# Mutations in a minibinder against NolR

The target is nodulation protein NolR from Hyphomicrobiales.

Target sequence: MNFRMEHTMQPLPPEKHEDAEIAAGFLSAMANPKRLLILDSLVKEEMAVGALAHKVGLSQSALSQHLSKLRAQNLVSTRRDAQTIYYSSSSDAVLKILGALSDIYGDDTDAVEEKPLVRKSA

Starting minibinder sequence: PEPPLTPEEEEQERDVQAARRDPGAPRPSKAIVLRLIQRDLRRAARLMAAGRDNSPEAEAAYERLRRYDDGYQRFFGEPPPPREEAEAWLRRQ

Computed backbone of the complex, before any changes:
Amino acid sequence: MNFRMEHTMQPLPPEKHEDAEIAAGFLSAMANPKRLLILDSLVKEEMAVGALAHKVGLSQSALSQHLSKLRAQNLVSTRRDAQTIYYSSSSDAVLKILGALSDIYGDDTDAVEEKPLVRKSA
Amino acid sequence: PEPPLTPEEEEQERDVQAARRDPGAPRPSKAIVLRLIQRDLRRAARLMAAGRDNSPEAEAAYERLRRYDDGYQRFFGEPPPPREEAEAWLRRQ
Repeated sequence: MNFRMEHTMQPLPPEKHEDAEIAAGFLSAMANPKRLLILDSLVKEEMAVGALAHKVGLSQSALSQHLSKLRAQNLVSTRRDAQTIYYSSSSDAVLKILGALSDIYGDDTDAVEEKPLVRKSA
Repeated sequence: PEPPLTPEEEEQERDVQAARRDPGAPRPSKAIVLRLIQRDLRRAARLMAAGRDNSPEAEAAYERLRRYDDGYQRFFGEPPPPREEAEAWLRRQ
């Protein structure tokens, strides 16, 4: 009666939906130009809030809001030293996604194959 | 969709911008500037929760927040306090 295989008509199992929800939450946390720049900076070095705000062009209030969203997904960590709070990221998932984005958008030529850690000007 | 700024909010924003550009212009109070910051932080948070923090409305809120941060620094000689501290201070006013 139905020409399709029975498995193509069956709903996906609950664990596939759960995996998709986790991945969507992770991607949603990264899905903003400023948050991508924040994460790119923080995977490279630990930074104080003031320096990070300046680097990515945000007010400190707006940066704190973005950082709160990233912290909720465990994408960044904090360290306090006296009155200064430092942020960093040691998330392997963030590194993998940023690498994939660099491969997609930044490496059609060899000149942008690596992130701009040490880009030599001609 | 986020509601537009009220006429009062637009006037307060203009007052902040005027005082940023002209030291002789009347300065908004610390409470006014902090309320404007909190308003736009809440607006941006609602847009984030809705998946719309890439929208023109979110960009406008972030640009106003940059200007308020700059204004607060110029008016009061210090950066605005973190969100939670500002909220607590405002509750006491």

All structures and outcomes here are computed predictions, and none has been tested by experiment.

## L41R+Y62A

Is the L41R+Y62A variant predicted to bind worse than the starting design?

Yes, far worse. In the starting binder, L41 on helix 2 rests against target S61 and Q65, with a backbone hydrogen bond to Q65. Binder Y62 on helix 3 lies against target A62 and H66 and hydrogen-bonds to H66. The variant has no reliable bound arrangement, and neither mutation can be blamed alone. The starting design remains the current lead.

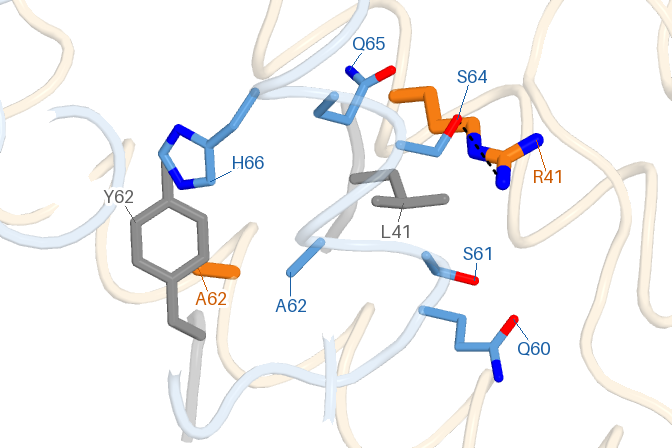
L41R+Y62A is shown with old side chains in gray, new ones in orange, and target residues including S61, A62, Q65 and H66 in blue. These views use one predicted model apiece and draw its polar contacts as dashes; a bond that most other predictions lack is treated as absent in the text.

## D53S+Y62I

Does D53S+Y62I help or harm predicted binding?

It harms it greatly, and the lead stands. Binder loop residue D53 makes a salt bridge with target R35 and a backbone hydrogen bond to target N32. Serine lacks the charge for that bridge, while isoleucine lacks the ring and hydroxyl of binder Y62. Either loss could explain why the variant cannot be placed with confidence.

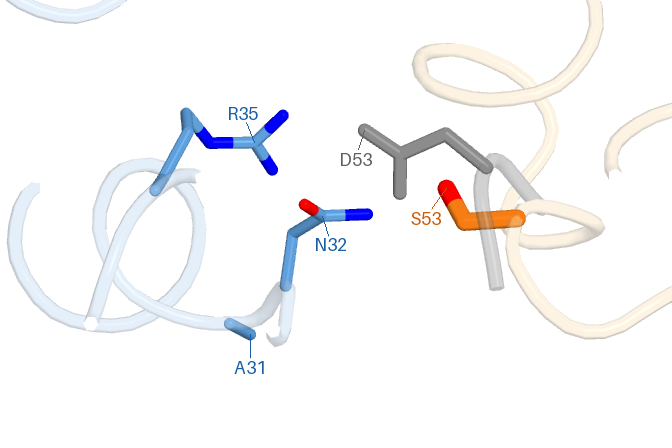
D53S is overlaid on the earlier design's pose, with target A31, N32 and R35.

## L41Q+R83E

Is predicted binding preserved in the L41Q+R83E variant?

It is preserved and improved, making this variant the current lead. Binder Q41 keeps leucine's packing against target S61 and Q65 and adds a hydrogen bond to the S61 backbone. On binder helix 4, R83 has no lasting target contact, whereas E83 hydrogen-bonds to target S64 and Q65. Binder L65 also gains packing against target S61 and A62, and binder D69 gains a hydrogen bond to target S59. This polar stretch of NolR seems to reward hydrogen-bonding partners, though the credit belongs to the mutations as a pair.

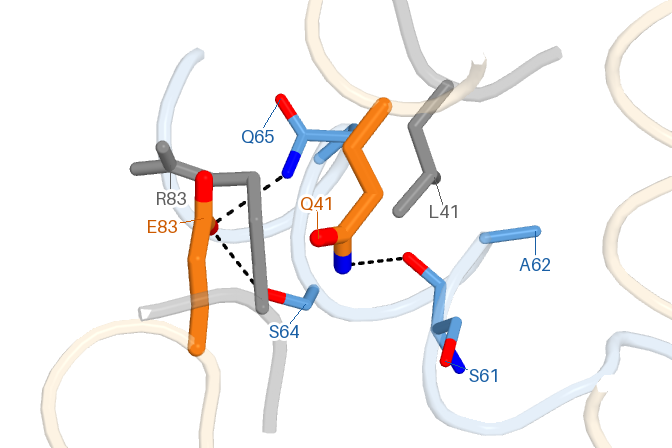
L41Q+R83E is shown with target S61, A62, S64 and Q65.

## A18E

What is the expected effect of A18E on binding?

There is no meaningful shift, so the lead keeps A18. Neither alanine nor glutamate makes steady target contact from this spot on binder helix 1, which probably explains why the added charge matters so little.

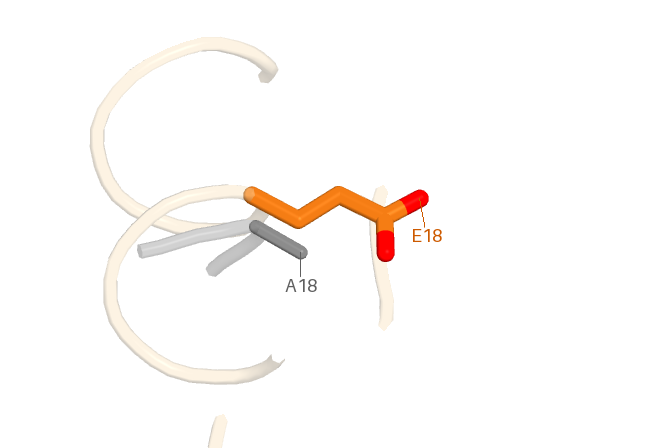
A18E is shown with no target residue near enough to draw.

## Y62L

Is Y62L modelled to bind better or worse than the current lead?

Far worse, and it is dropped. In the lead, binder Y62 packs against target A62 and H66, although its earlier hydrogen bond is absent. Leucine reaches only A62. Binder M48 gains a backbone hydrogen bond to target K69, but that apparently cannot make up for losing touch with the histidine.

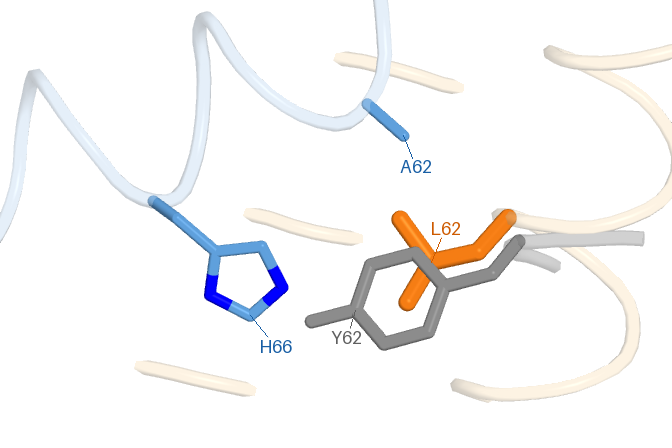
Y62L is shown with target A62 and H66.

## A45N+M48T

Is A45N+M48T expected to help or harm binding?

It does considerable harm and is not kept. On binder helix 2, A45 only grazes target Q65, while M48 lies across target Q65, H66 and K69. The variant gives no dependable pose. Short, branched threonine may fail to cover methionine's patch, or asparagine may crowd the interface, but the effects cannot be separated.

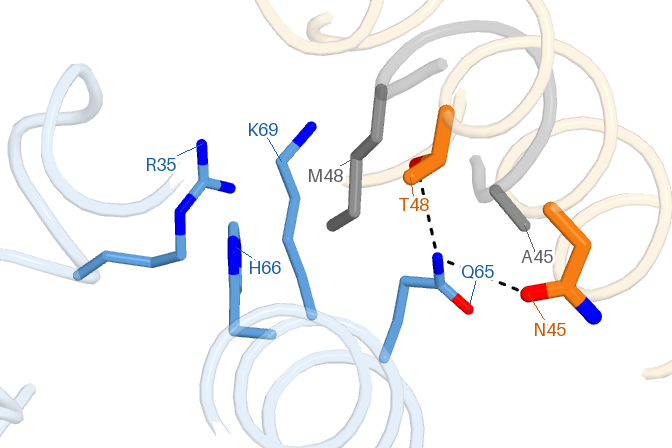
A45N+M48T is shown with target R35, Q65, H66 and K69.

## I37T

Does the I37T variant retain its predicted binding?

No, it is sharply reduced, so I37 stays. This isoleucine on binder helix 2 just brushes target S61, and threonine makes no steady contact. Nearby, binder Q41 trades its hydrogen bond to the target S61 backbone for one to the side chain, and its packing on target Q65 for a backbone hydrogen bond. Binder L65 loses its packing against target S61. Isoleucine's nonpolar bulk may therefore help position its neighbours.

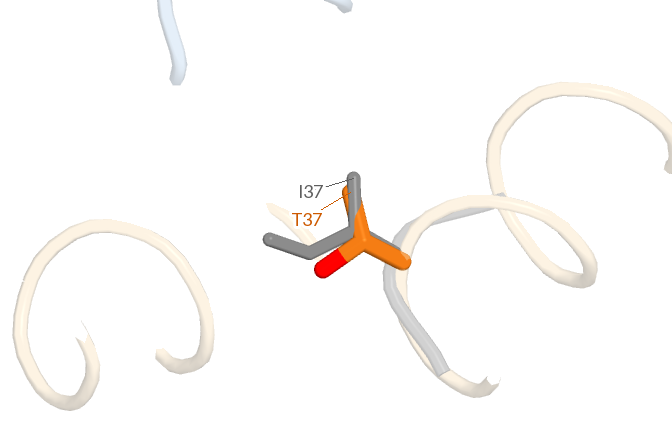
I37T is shown with the old binder overlaid on the new pose and no target residue near enough to draw.

## D53A+R66Y

What does D53A+R66Y do to modelled binding?

It brings a large reduction, with no trustworthy pose, and the lead is unchanged. Alanine cannot form the salt bridge between binder D53 and target R35. Tyrosine replaces R66 on binder helix 3, which only skims target S59. The missing bridge is a plausible cause, but D53 is not changed on its own.

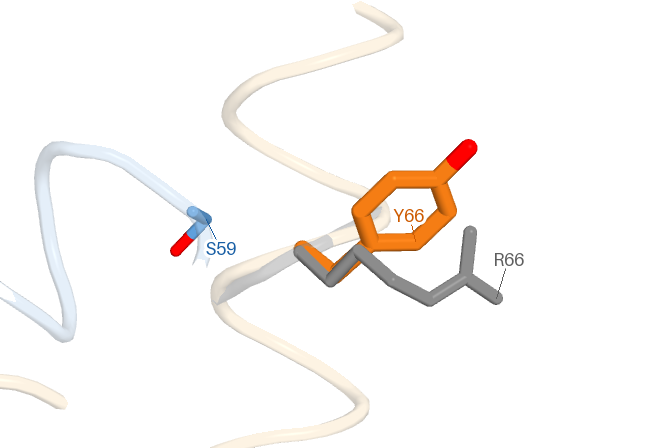
R66Y is overlaid on the earlier design's pose, with target S59.

## I37R

Is I37R expected to bind less well than the current lead?

Yes, much less well, and it is set aside. Binder I37 has only marginal contact with target S61, yet with arginine no convincing complex emerges. Direct contacts do not explain so large a loss. As with threonine, a polar replacement may remove hydrophobic support for the binding surface.

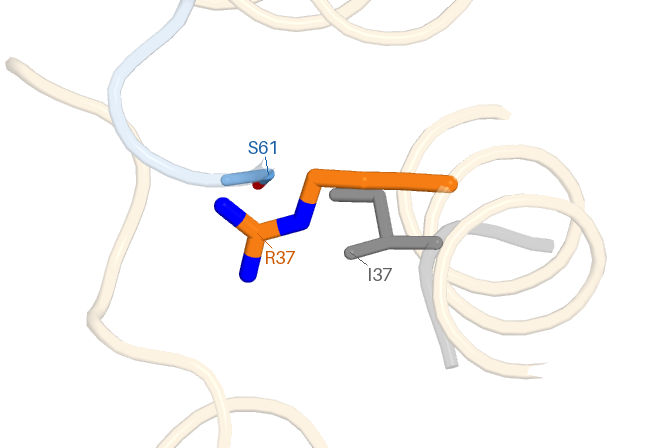
I37R is shown with target S61.

## E83D

Does E83D help or harm computed binding?

Neither, really, so the lead keeps E83. Glutamate hydrogen-bonds to target S64 and Q65, while the shorter aspartate reaches only S64. Binder N54 also loses its hydrogen bond to target N32. Keeping the negative charge may matter more here than keeping each bond.

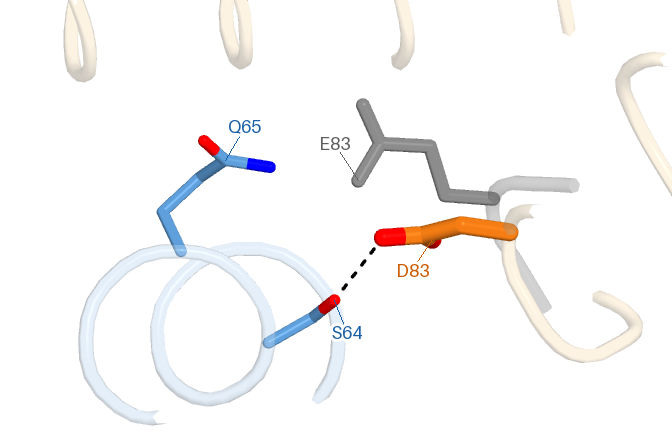
E83D is shown with target S64 and Q65.

## E83K

Is binding predicted to hold up in the E83K variant?

No, it is reduced, and E83 stays. Lysine still hydrogen-bonds to target Q65 but not to target S64. Since aspartate also gives up a partner without a clear cost, the reversed charge is a reasonable suspect. That fits the lack of steady contact from the binder's original R83.

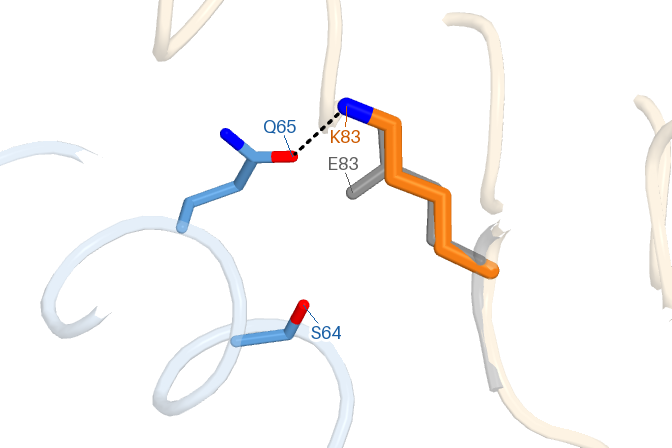
E83K is shown with target S64 and Q65.

## Q41N+A44P

What is the predicted binding outcome of Q41N+A44P?

It is a steep reduction, without a reliable pose, and the pair is discarded. Binder Q41 packs against target S61 and Q65 and bonds to the S61 backbone, which the shorter asparagine may not reach. Binder A44 has only slight contact with target Q65, but proline there could distort helix 2. Either mutation or both may be responsible.

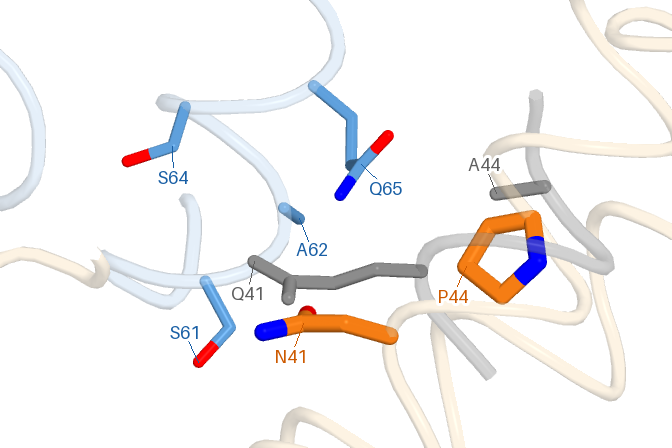
Q41N+A44P is shown with target S61, A62, S64 and Q65.

## L65K

Is L65K predicted to bind better or worse than the current lead?

Much worse, so L65 stays. This leucine on binder helix 3 sits against target S61 and A62, and the lysine variant cannot be placed reliably. A snug site beside small residues probably suits a nonpolar side chain better than a charge that needs water around it.

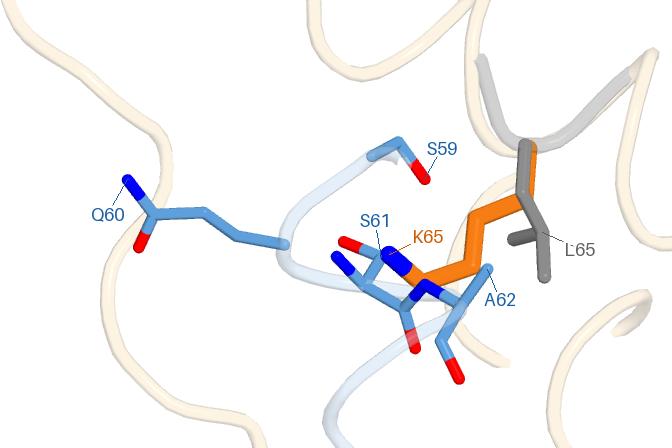
L65K is overlaid on the earlier design's pose, with target S59, Q60, S61 and A62.

## Y62E

Does Y62E help or harm predicted binding?

It helps, and Y62E joins L41Q+R83E in the current lead. Glutamate keeps tyrosine's packing against target A62 and H66 and restores a hydrogen bond to H66, although binder D69 loses its bond to target S59. The gain plausibly comes from a side chain whose carbon stem can pack while its carboxylate pairs with the histidine.

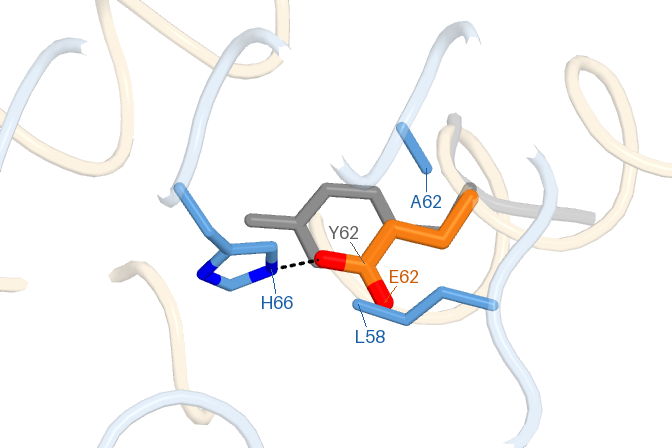
Y62E is shown with target L58, A62 and H66.

## E62I

Is modelled binding preserved in the E62I variant?

No, it falls a long way, and E62 stays. Isoleucine still touches target A62 but loses glutamate's packing and hydrogen bond with target H66. Binder N54 also loses its bond to the backbone of target A31. As with leucine at this position, nonpolar contact with the alanine alone seems insufficient.

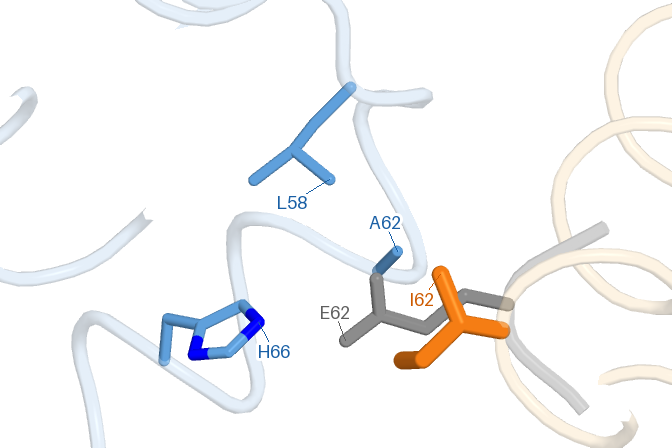
E62I is shown with target L58, A62 and H66.

## P80S

How does P80S affect predicted binding?

It makes no real difference, and the lead keeps P80. Proline and serine alike only graze target S61 from a binder loop, suggesting a peripheral role. Binder D69 regains its hydrogen bond to target S59 but loses packing against target S61, changes that may offset each other.

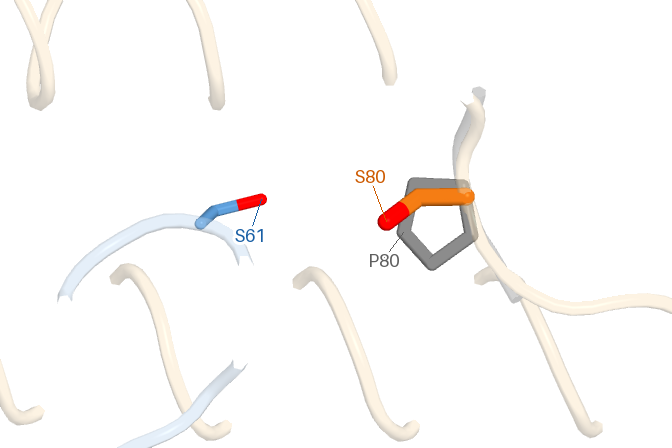
P80S is shown with target S61.

## D69S

Is D69S expected to bind worse than the current lead?

Yes, far worse, so D69 stays. From binder helix 3, it packs against target S59 and S61 and hydrogen-bonds to the target's Q60 and S61 backbone and S61 side chain. The serine variant has no dependable pose. A short, neutral hydroxyl probably cannot replace a carboxylate at the start of a target helix, where exposed backbone NH groups favor negative charge.

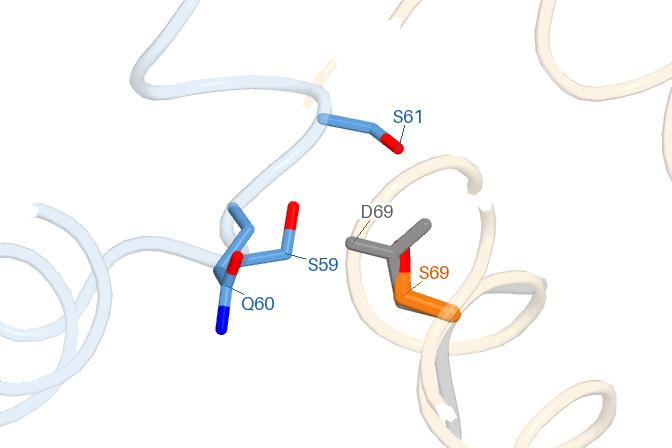
D69S is overlaid on the earlier design's pose, with target S59, Q60 and S61.

## R66W

Is R66W predicted to help or harm binding?

Neither, and it is not carried forward. Binder R66 only brushes target S59, whereas tryptophan packs against it. A large ring may have little to gain from covering a small polar residue.

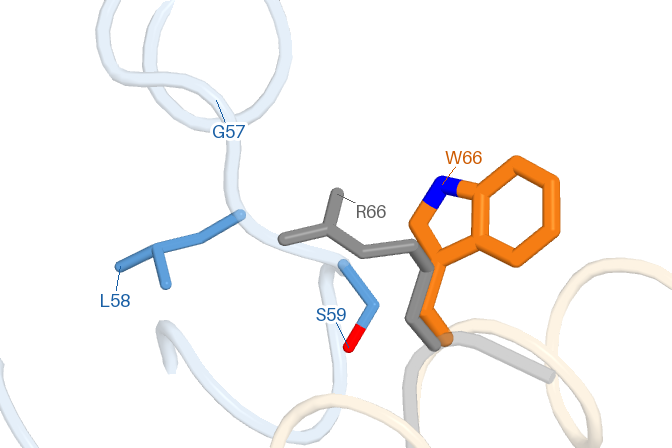
R66W is shown with target G57, L58 and S59.

## The final design and what NolR favors

The best design overall is L41Q+Y62E+R83E, which has a confidently modelled interface and is predicted to bind far better than the start.

Final sequence: PEPPLTPEEEEQERDVQAARRDPGAPRPSKAIVLRLIQRDQRRAARLMAAGRDNSPEAEAAEERLRRYDDGYQRFFGEPPPPEEEAEAWLRRQ

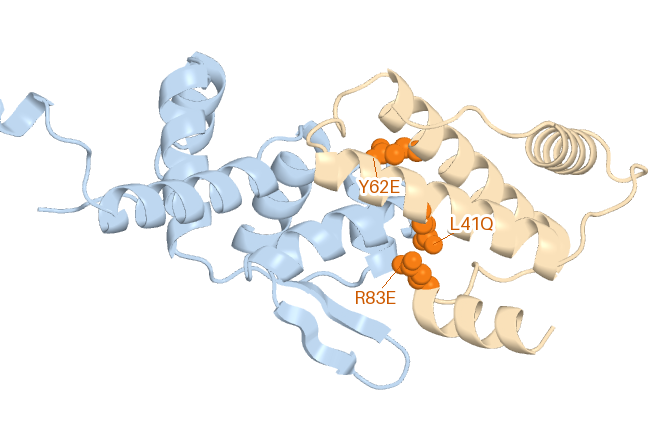
The whole final complex is shown with the target in pale blue, the binder in pale orange and the L41Q+Y62E+R83E side chains as orange spheres.

The predictions favor a binder that combines hydrogen bonding with close packing along target S59 to K69. That means aspartate at binder position 69 for target S59 to S61, glutamate at binder 62 for target H66, and an acidic residue at binder 83 near target S64 and Q65. Glutamine at binder 41 fits against target S61, S64 and Q65, though its benefit is not isolated. Binder M48 and L65 supply nonpolar packing, with I37 apparently supporting the interface indirectly. In the binder's loop, acidic D53 and polar N54 engage target A31, N32 and R35.

The predictions disfavor side chains at binder 62 that lose target H66, polar or charged replacements for binder I37, lysine at binder 65 or 83, and serine at binder 69. Shortening binder Q41 or M48, or removing the charge of D53, also looks risky, though that evidence comes only from paired mutations. Binder positions 18, 66 and 80 tolerate the single mutations tried, without a predicted gain.